Scientist: The target is an EAL domain-containing protein from Enterobacteriaceae.

Target sequence: MPAGILGSLVLLLLWLRIRQNYLSPKRKLQRALEKHQLFLYYQPIIDIKTEKCIGAEALLRWPGEQGQVMNPAEFIPLAEKEGMIEQVTDYVIDNVFRDLGAYLATHADRYVSINLSASDFHTSRLIARTNQKTEQHAVRPQQIKFLK

Starting binder: MELIHKKKVTVRKGDFIIVLLQPKGMPPLPAVLPADEDSDTVDVYFRGQPAAFDDDKPATVTFTYDGKNYSIIFEVDSANDKTIDVDIDVYKNN

Computed backbone of the complex, before any changes:
């Protein structure tokens, strides 16, 4: 009799632990990156003189489980706290080149702006990954602009 | 083939747009549509698949999502001296 109650309690505690780990903010961000659930919006950059589009600003968005899209201000602090900012930045760079690489390669007078958090700056990893991508896609480095 | 998303856009000649296509249950799918000053067509760039209209034929690109195959078909609906109207259809392939 007591063994049956104890076994049920152990299963409940295991289930609650698995559920709590699944719901943790860090785990949610990890899964979103791994499953490509974050996406980029591209806001046009207009040349005032010609009134034509000359580039785009890449804006990272994370759709929440309830369909509400979070801006970086809402989740970048989490990424910094959990030591995941480099993964987020790599994700942005990879997606910019996936989405725009072929277009930029054939349109040297167009560019994309990528916003960096304060903790992104000065990493050799960012520079190396960007150089790898520009070389891989035949994009001129000047076409990738980082904004603070 | 099943039509799952439809969008109409206008591109000014000598300009480009980045279209976000979002079939239900998918993240947004960016496509770049540049238009030359002297052409009644657009080029299409989608995930490293450049496509251009050829003799007024639609431009088509493909992608996979969650193990299924899809096609995006771009077709010029109309053009004038300033703009080009493009119909965009996304199909789930069989």
């Amino acid at each position: 009799m007591p063994a049956g109650i104890l076994g049920s309690l152990v299963l409940l505690l295991l289930w609650l632990r698995i559920r709590q780990n699944y719901l943790s903010p860090k785990r949610k961000l990890q899964r979103a990156l791994e499953k490509h659930q974050l996406f980029l919006y591209y806001q046009p950059i207009i040349d005032i003189k010609t009134e034509k589009c000359i580039g785009a600003e890449a804006l990272l968005r994370w759709p929440g489980e309830q369909g509400q899209v979070m801006n970086p201000a809402e989740f970048i602090p989490l990424a910094e706290k959990e030591g995941m900012i480099e993964q987020v930045t790599d994700y942005v760079i990879d997606n910019v080149f996936r989405d725009l690489g072929a277009y930029l390669a054939t349109h040297a007078d167009r560019y994309v702006s990528i916003n960096l958090s304060a903790s992104d700056f000065h990493t050799s990893r960012l520079i190396a990954r960007t150089n790898q991508k520009t070389e891989q896609h035949a994009v001129r480095p000047q076409q990738i602009k980082f904004l603070k | 083939m099943e039509l799952i998303h439809k969008k109409k856009v206008t591109v000014r000649k000598g300009d480009f747009i980045i279209v976000l296509l979002q079939p239900k249950g998918m993240p947004p799918l960016p496509a770049v549509l540049p238009a030359d000053e002297d052409s009644d067509t657009v080029d299409v760039y989608f995930r490293g698949q450049p496509a251009a209209f050829d003799d007024d034929k639609p431009a088509t690109v493909t992608f996979t999502y969650d193990g299924k195959n899809y096609s995006i078909i771009f077709e010029v609906d109309s053009a004038n001296d300033k703009t080009i109207d493009v119909d965009i259809d996304v199909y789930k392939n069989n």

All structures and outcomes here are a model's predictions, plausible but untested by experiment.

The first trial is R12H+Y45H. What do those residues touch, and what happens?

Colleague: Binder Arg12, on strand 1, hydrogen-bonds to the target's Glu51 backbone. Binder Tyr45, on strand 4, rests against target Ala102, Tyr103 and His107 and hydrogen-bonds to Thr106. Computed binding drops sharply, so the starting design remains the baseline. No reliable pose emerges, but histidine may be too short at either position.

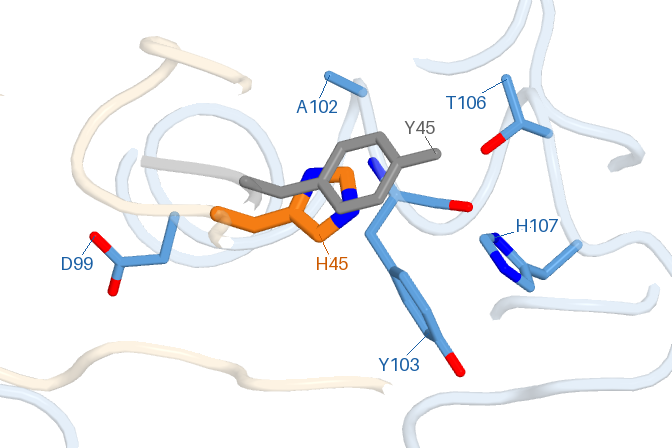
Y45H is shown near target Ala102, Tyr103, Thr106 and His107, with the old side chain gray, the new orange and target residues blue. Dashes in these pictures mark polar contacts in a single prediction; the description keeps to bonds found in a majority of the models.

Scientist: What about R12E+E37M?

Colleague: Alongside Arg12's backbone bond, the binder's loop residue Glu37 forms a salt bridge with target Lys52. The pair is strongly disfavored by the calculation, and its placement is uncertain. Glutamate's side chain cannot donate arginine's hydrogen bond and methionine is uncharged, so both links probably suffer.

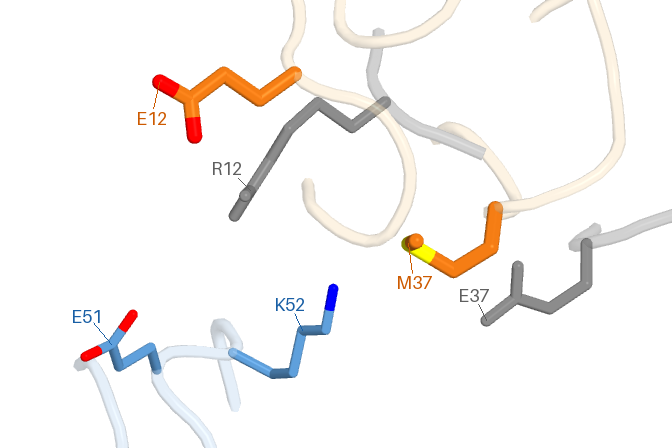
R12E+E37M is shown beside target Glu51 and Lys52.

Scientist: And D15L+P27K?

Colleague: Binder Asp15, on strand 2, lies against target Lys52 and hydrogen-bonds to the Cys53 backbone, while loop Pro27 grazes target His36. This variant badly underperforms in silico, with no dependable pose. Leucine's side chain cannot hydrogen-bond, and losing proline may loosen the loop.

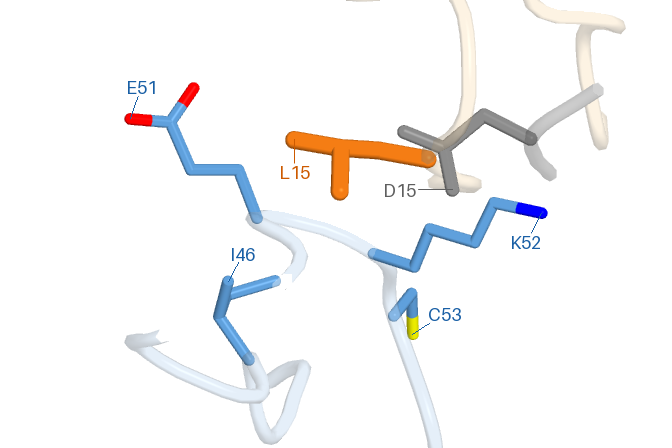
D15L is shown near target Glu51, Lys52 and Cys53.

Scientist: How does K13Q+E37H fare?

Colleague: Both binder loop residues engage target Lys52, Lys13 through a backbone hydrogen bond and Glu37 through charge. The modelled interaction gets much weaker. Neither replacement keeps a lasting target contact; mostly neutral histidine is probably a poor partner for lysine.

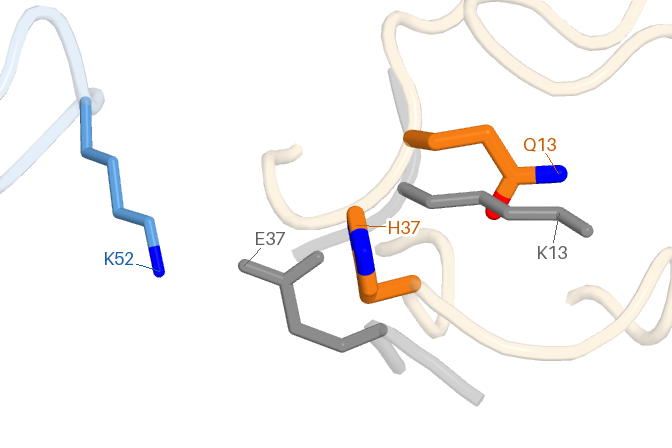
K13Q+E37H is shown with target Lys52.

Scientist: What comes of P28A+V32I?

Colleague: The binder's loop Pro28 sits against target Phe39, and its Val32, on strand 3, against target Tyr103. The result is far inferior by the score and cannot be placed reliably. Alanine may cover Phe39 less well, or isoleucine may crowd Tyr103.

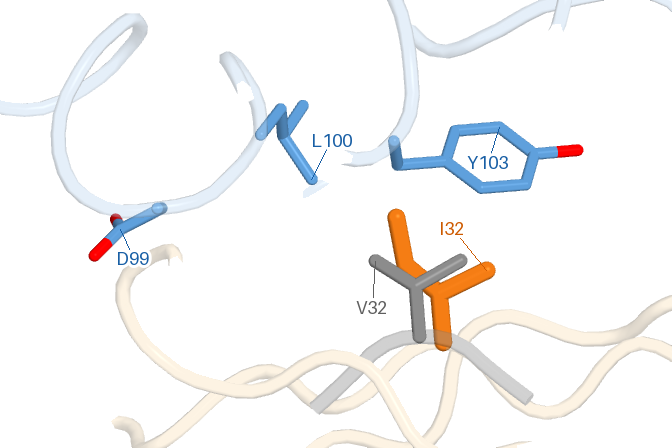
V32I is shown near target Asp99, Leu100 and Tyr103.

Scientist: And K13R+P34L?

Colleague: Binder Lys13 has its backbone bond to target Lys52, and Pro34, on strand 3, also leans on target Tyr103. Computed binding falls steeply, leaving no trustworthy pose. Proline rings often nestle against aromatic rings, a fit leucine might spoil, though either swap could be responsible.

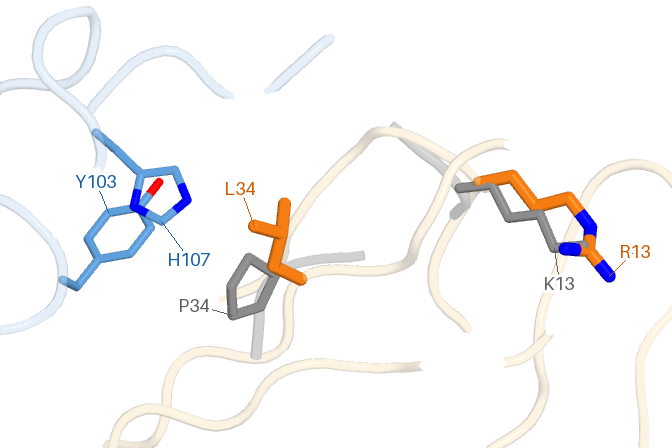
K13R+P34L is shown with target Tyr103 and His107.

Scientist: What does D54N+N93D do?

Colleague: Both positions lie in binder loops, without persistent target contact. The modelled interaction gets stronger, and this becomes the baseline. The new residues make no steady contact either, so contacts don't explain the gain.

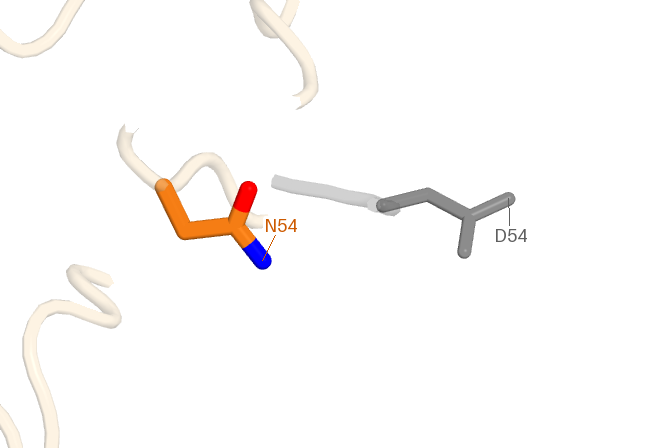
D54N is shown with the old binder overlaid on the new pose and no target residue near enough to draw.

Scientist: How about M26I+P30A?

Colleague: The binder's loop Met26 has no regular partner, while Pro30, on strand 3, touches target Tyr42 and Asp99. The pair outperforms the baseline in silico and is carried forward. Ile26 stays unengaged and Ala30 keeps the Asp99 contact. Binder Pro27 now settles against target His36, while binder Phe16 loses a contact with target Gly55. The smaller alanine may let the binder reseat, but its effect isn't isolated.

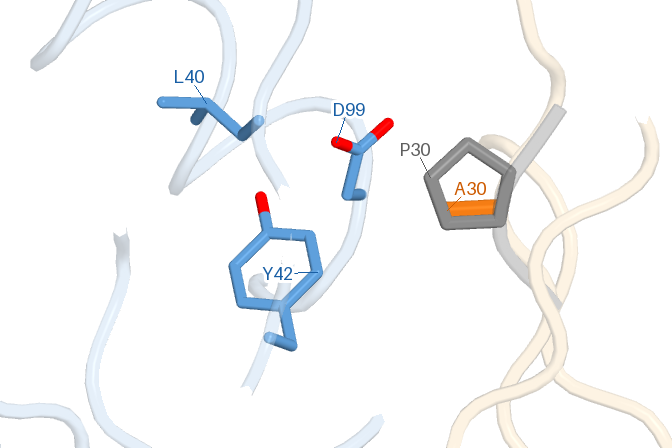
P30A is shown near target Leu40, Tyr42 and Asp99.

Scientist: What happens with I18V+A30E?

Colleague: Binder Ile18, on strand 2, meets target Tyr42 and Leu100, and Ala30 meets target Asp99. The calculation heavily disfavors the change and gives no clear pose. Glutamate would plausibly repel Asp99, and valine may leave a hydrophobic gap.

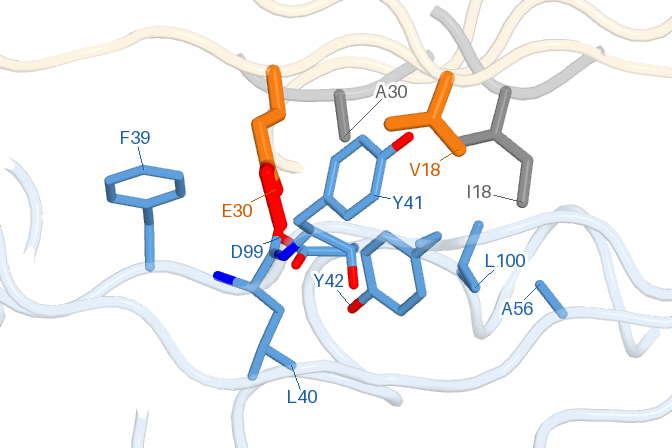
I18V+A30E is shown among target residues including Tyr42, Asp99 and Leu100.

Scientist: And R12S+E37R?

Colleague: Binder Arg12 and Glu37 still hold the target's Glu51 backbone and Lys52, respectively. Computed binding goes far down, with the arrangement unresolved. Serine probably cannot reach as far, and arginine would put a positive charge beside Lys52.

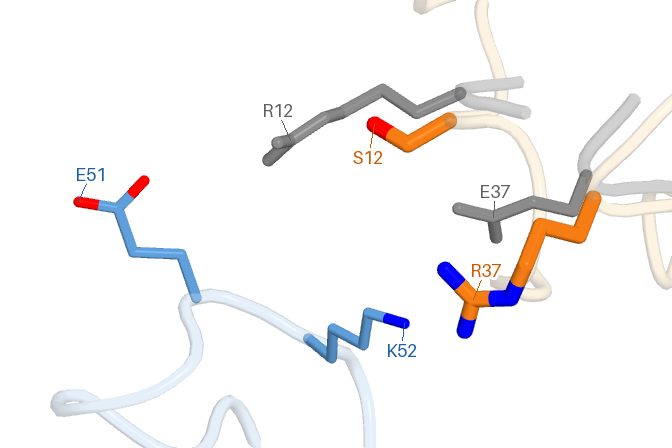
R12S+E37R is shown beside target Glu51 and Lys52.

Scientist: What about V32K+R47Y?

Colleague: Binder Val32 touches target Tyr103, and loop Arg47 lies against target Arg98 despite their like charges. The variant greatly underperforms in silico and has no reliable placement. Any relief from repulsion may be outweighed by putting charged lysine into a hydrophobic contact.

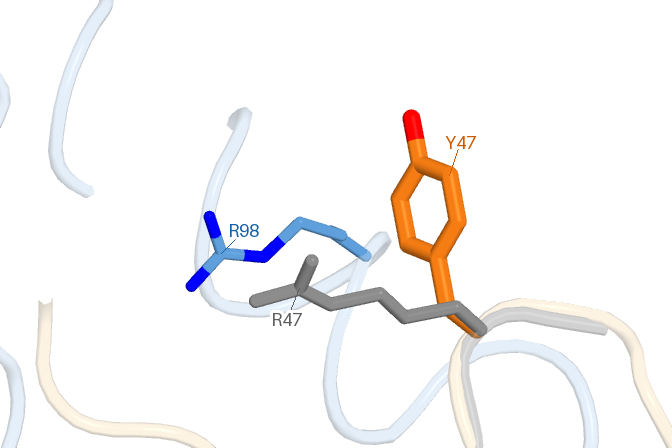
R47Y is shown near target Arg98, with the variant overlaid on the earlier design's pose.

Scientist: How does F16L+V32T do?

Colleague: Binder Phe16, on strand 2, contacts target Cys53, Ile54, Tyr103 and Arg110, sharing Tyr103 with binder Val32. The modelled interaction becomes far weaker, and the pose is uncertain. Leucine lacks the broad aromatic face and threonine adds polarity, so both could erode the packing around Tyr103.

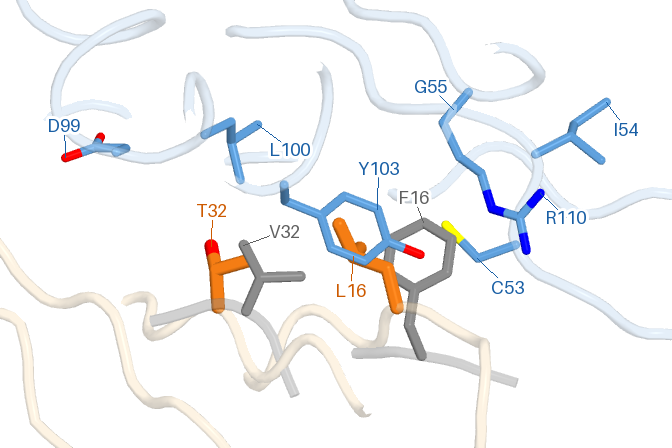
F16L+V32T is shown with target Cys53, Ile54, Tyr103 and Arg110.

Scientist: And L29V+P50I?

Colleague: Binder Leu29, on strand 3, and Pro50, on strand 5, have no stable target contacts. This pair is favored by the calculation and joins the baseline. Neither new residue engages the target, but binder Pro27 gains contact with target Gln37. Valine and isoleucine suit strands, so they may help indirectly by steadying the binder's sheet.

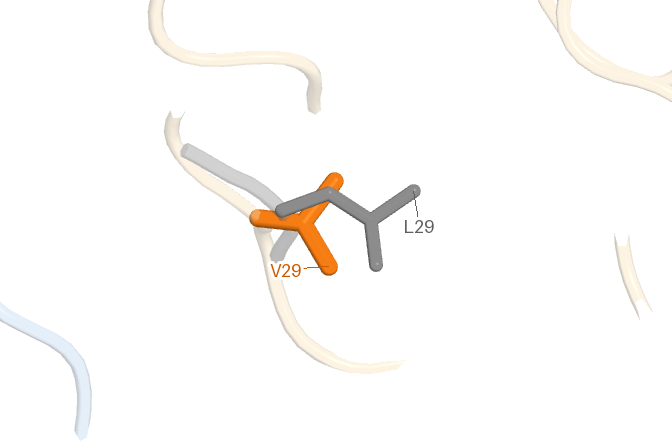
L29V is shown with no target residue close enough to draw.

Scientist: What follows from V32I+E37V?

Colleague: Binder Val32 rests on target Tyr103, and Glu37 pairs with target Lys52. The design is much inferior by the score, with no convincing pose. Valine cannot form the salt bridge, and isoleucine's extra bulk may again fit poorly.

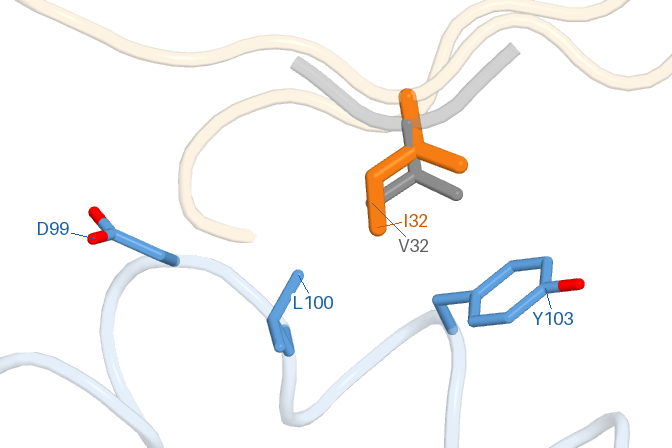
V32I is shown beside target Asp99, Leu100 and Tyr103.

Scientist: How about F16L+P27Y?

Colleague: Binder Phe16 sits among target Cys53, Ile54, Tyr103 and Arg110, and Pro27 against target His36 and Gln37. Computed binding plunges, and new contacts can't be assigned. A second loss involving F16L suggests the ring matters, although tyrosine could also disrupt the loop.

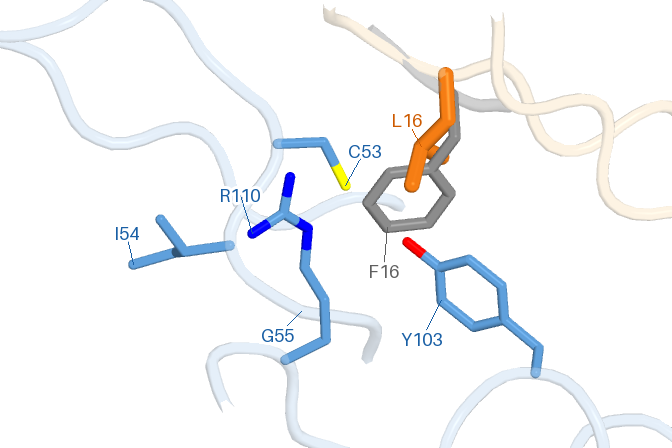
F16L is shown near target Cys53, Ile54, Tyr103 and Arg110.

Scientist: And V32L+Y45W?

Colleague: Binder Val32 and Tyr45 both touch target Tyr103, with Tyr45 also reaching target Ala102, Thr106 and His107. The calculation strongly disfavors this pair and settles on no dependable pose. Larger side chains may crowd the target helix, and tryptophan lacks the hydroxyl that probably bonds to Thr106.

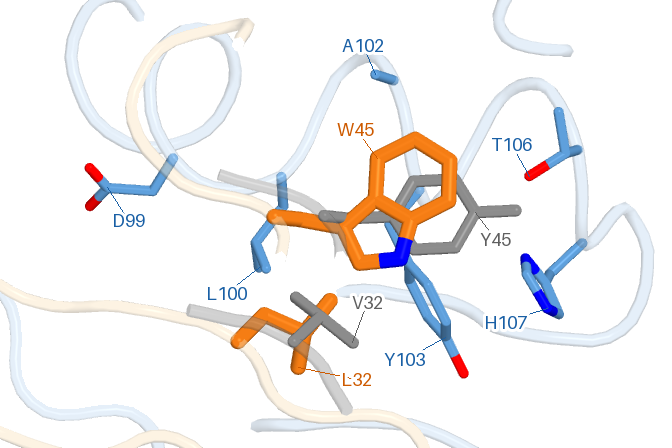
V32L+Y45W is shown with target Ala102, Tyr103, Thr106 and His107.

Scientist: Which design is best overall?

Colleague: The one carrying M26I+L29V+P30A+P50I+D54N+N93D, which far outperforms the start in silico and has a confidently predicted interface.

Final binder: MELIHKKKVTVRKGDFIIVLLQPKGIPPVAAVLPADEDSDTVDVYFRGQIAAFNDDKPATVTFTYDGKNYSIIFEVDSANDKTIDVDIDVYKDN

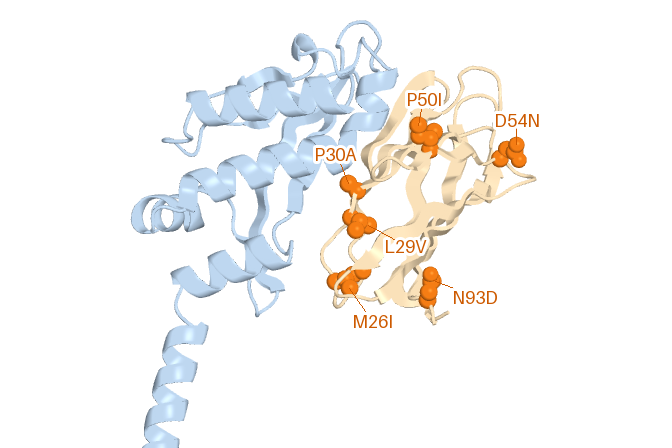
The final complex is shown with the target pale blue, the binder pale orange and side chains that differ from the start as orange spheres.

Scientist: So what does this target want from a binder?

Colleague: The predictions favor close hydrophobic packing around target Tyr103, supplied by the binder's aromatic Phe16 and Tyr45 and compact Val32 and Pro34. Nearby, binder Ile18 covers target Tyr42 and Leu100, and small, neutral Ala30 touches target Tyr42 and Asp99 in the final model. Binder Leu20 and Pro28 meet target Phe39, and Pro27 meets target His36 and Gln37.

They also favor keeping the polar links: an acid at binder position 37 for target Lys52, and hydrogen bonds from binder Arg12 and Asp15 to the target backbone at Glu51 and Cys53. Binder Tyr65, never varied, adds one to the target's Lys35 backbone.

The calculations argue against breaking those links, putting an acid beside target Asp99, or changing size or polarity around Tyr103. The predicted gains come mostly with swaps outside the direct contacts. Since every trial pairs two swaps, each single-position preference remains an inference.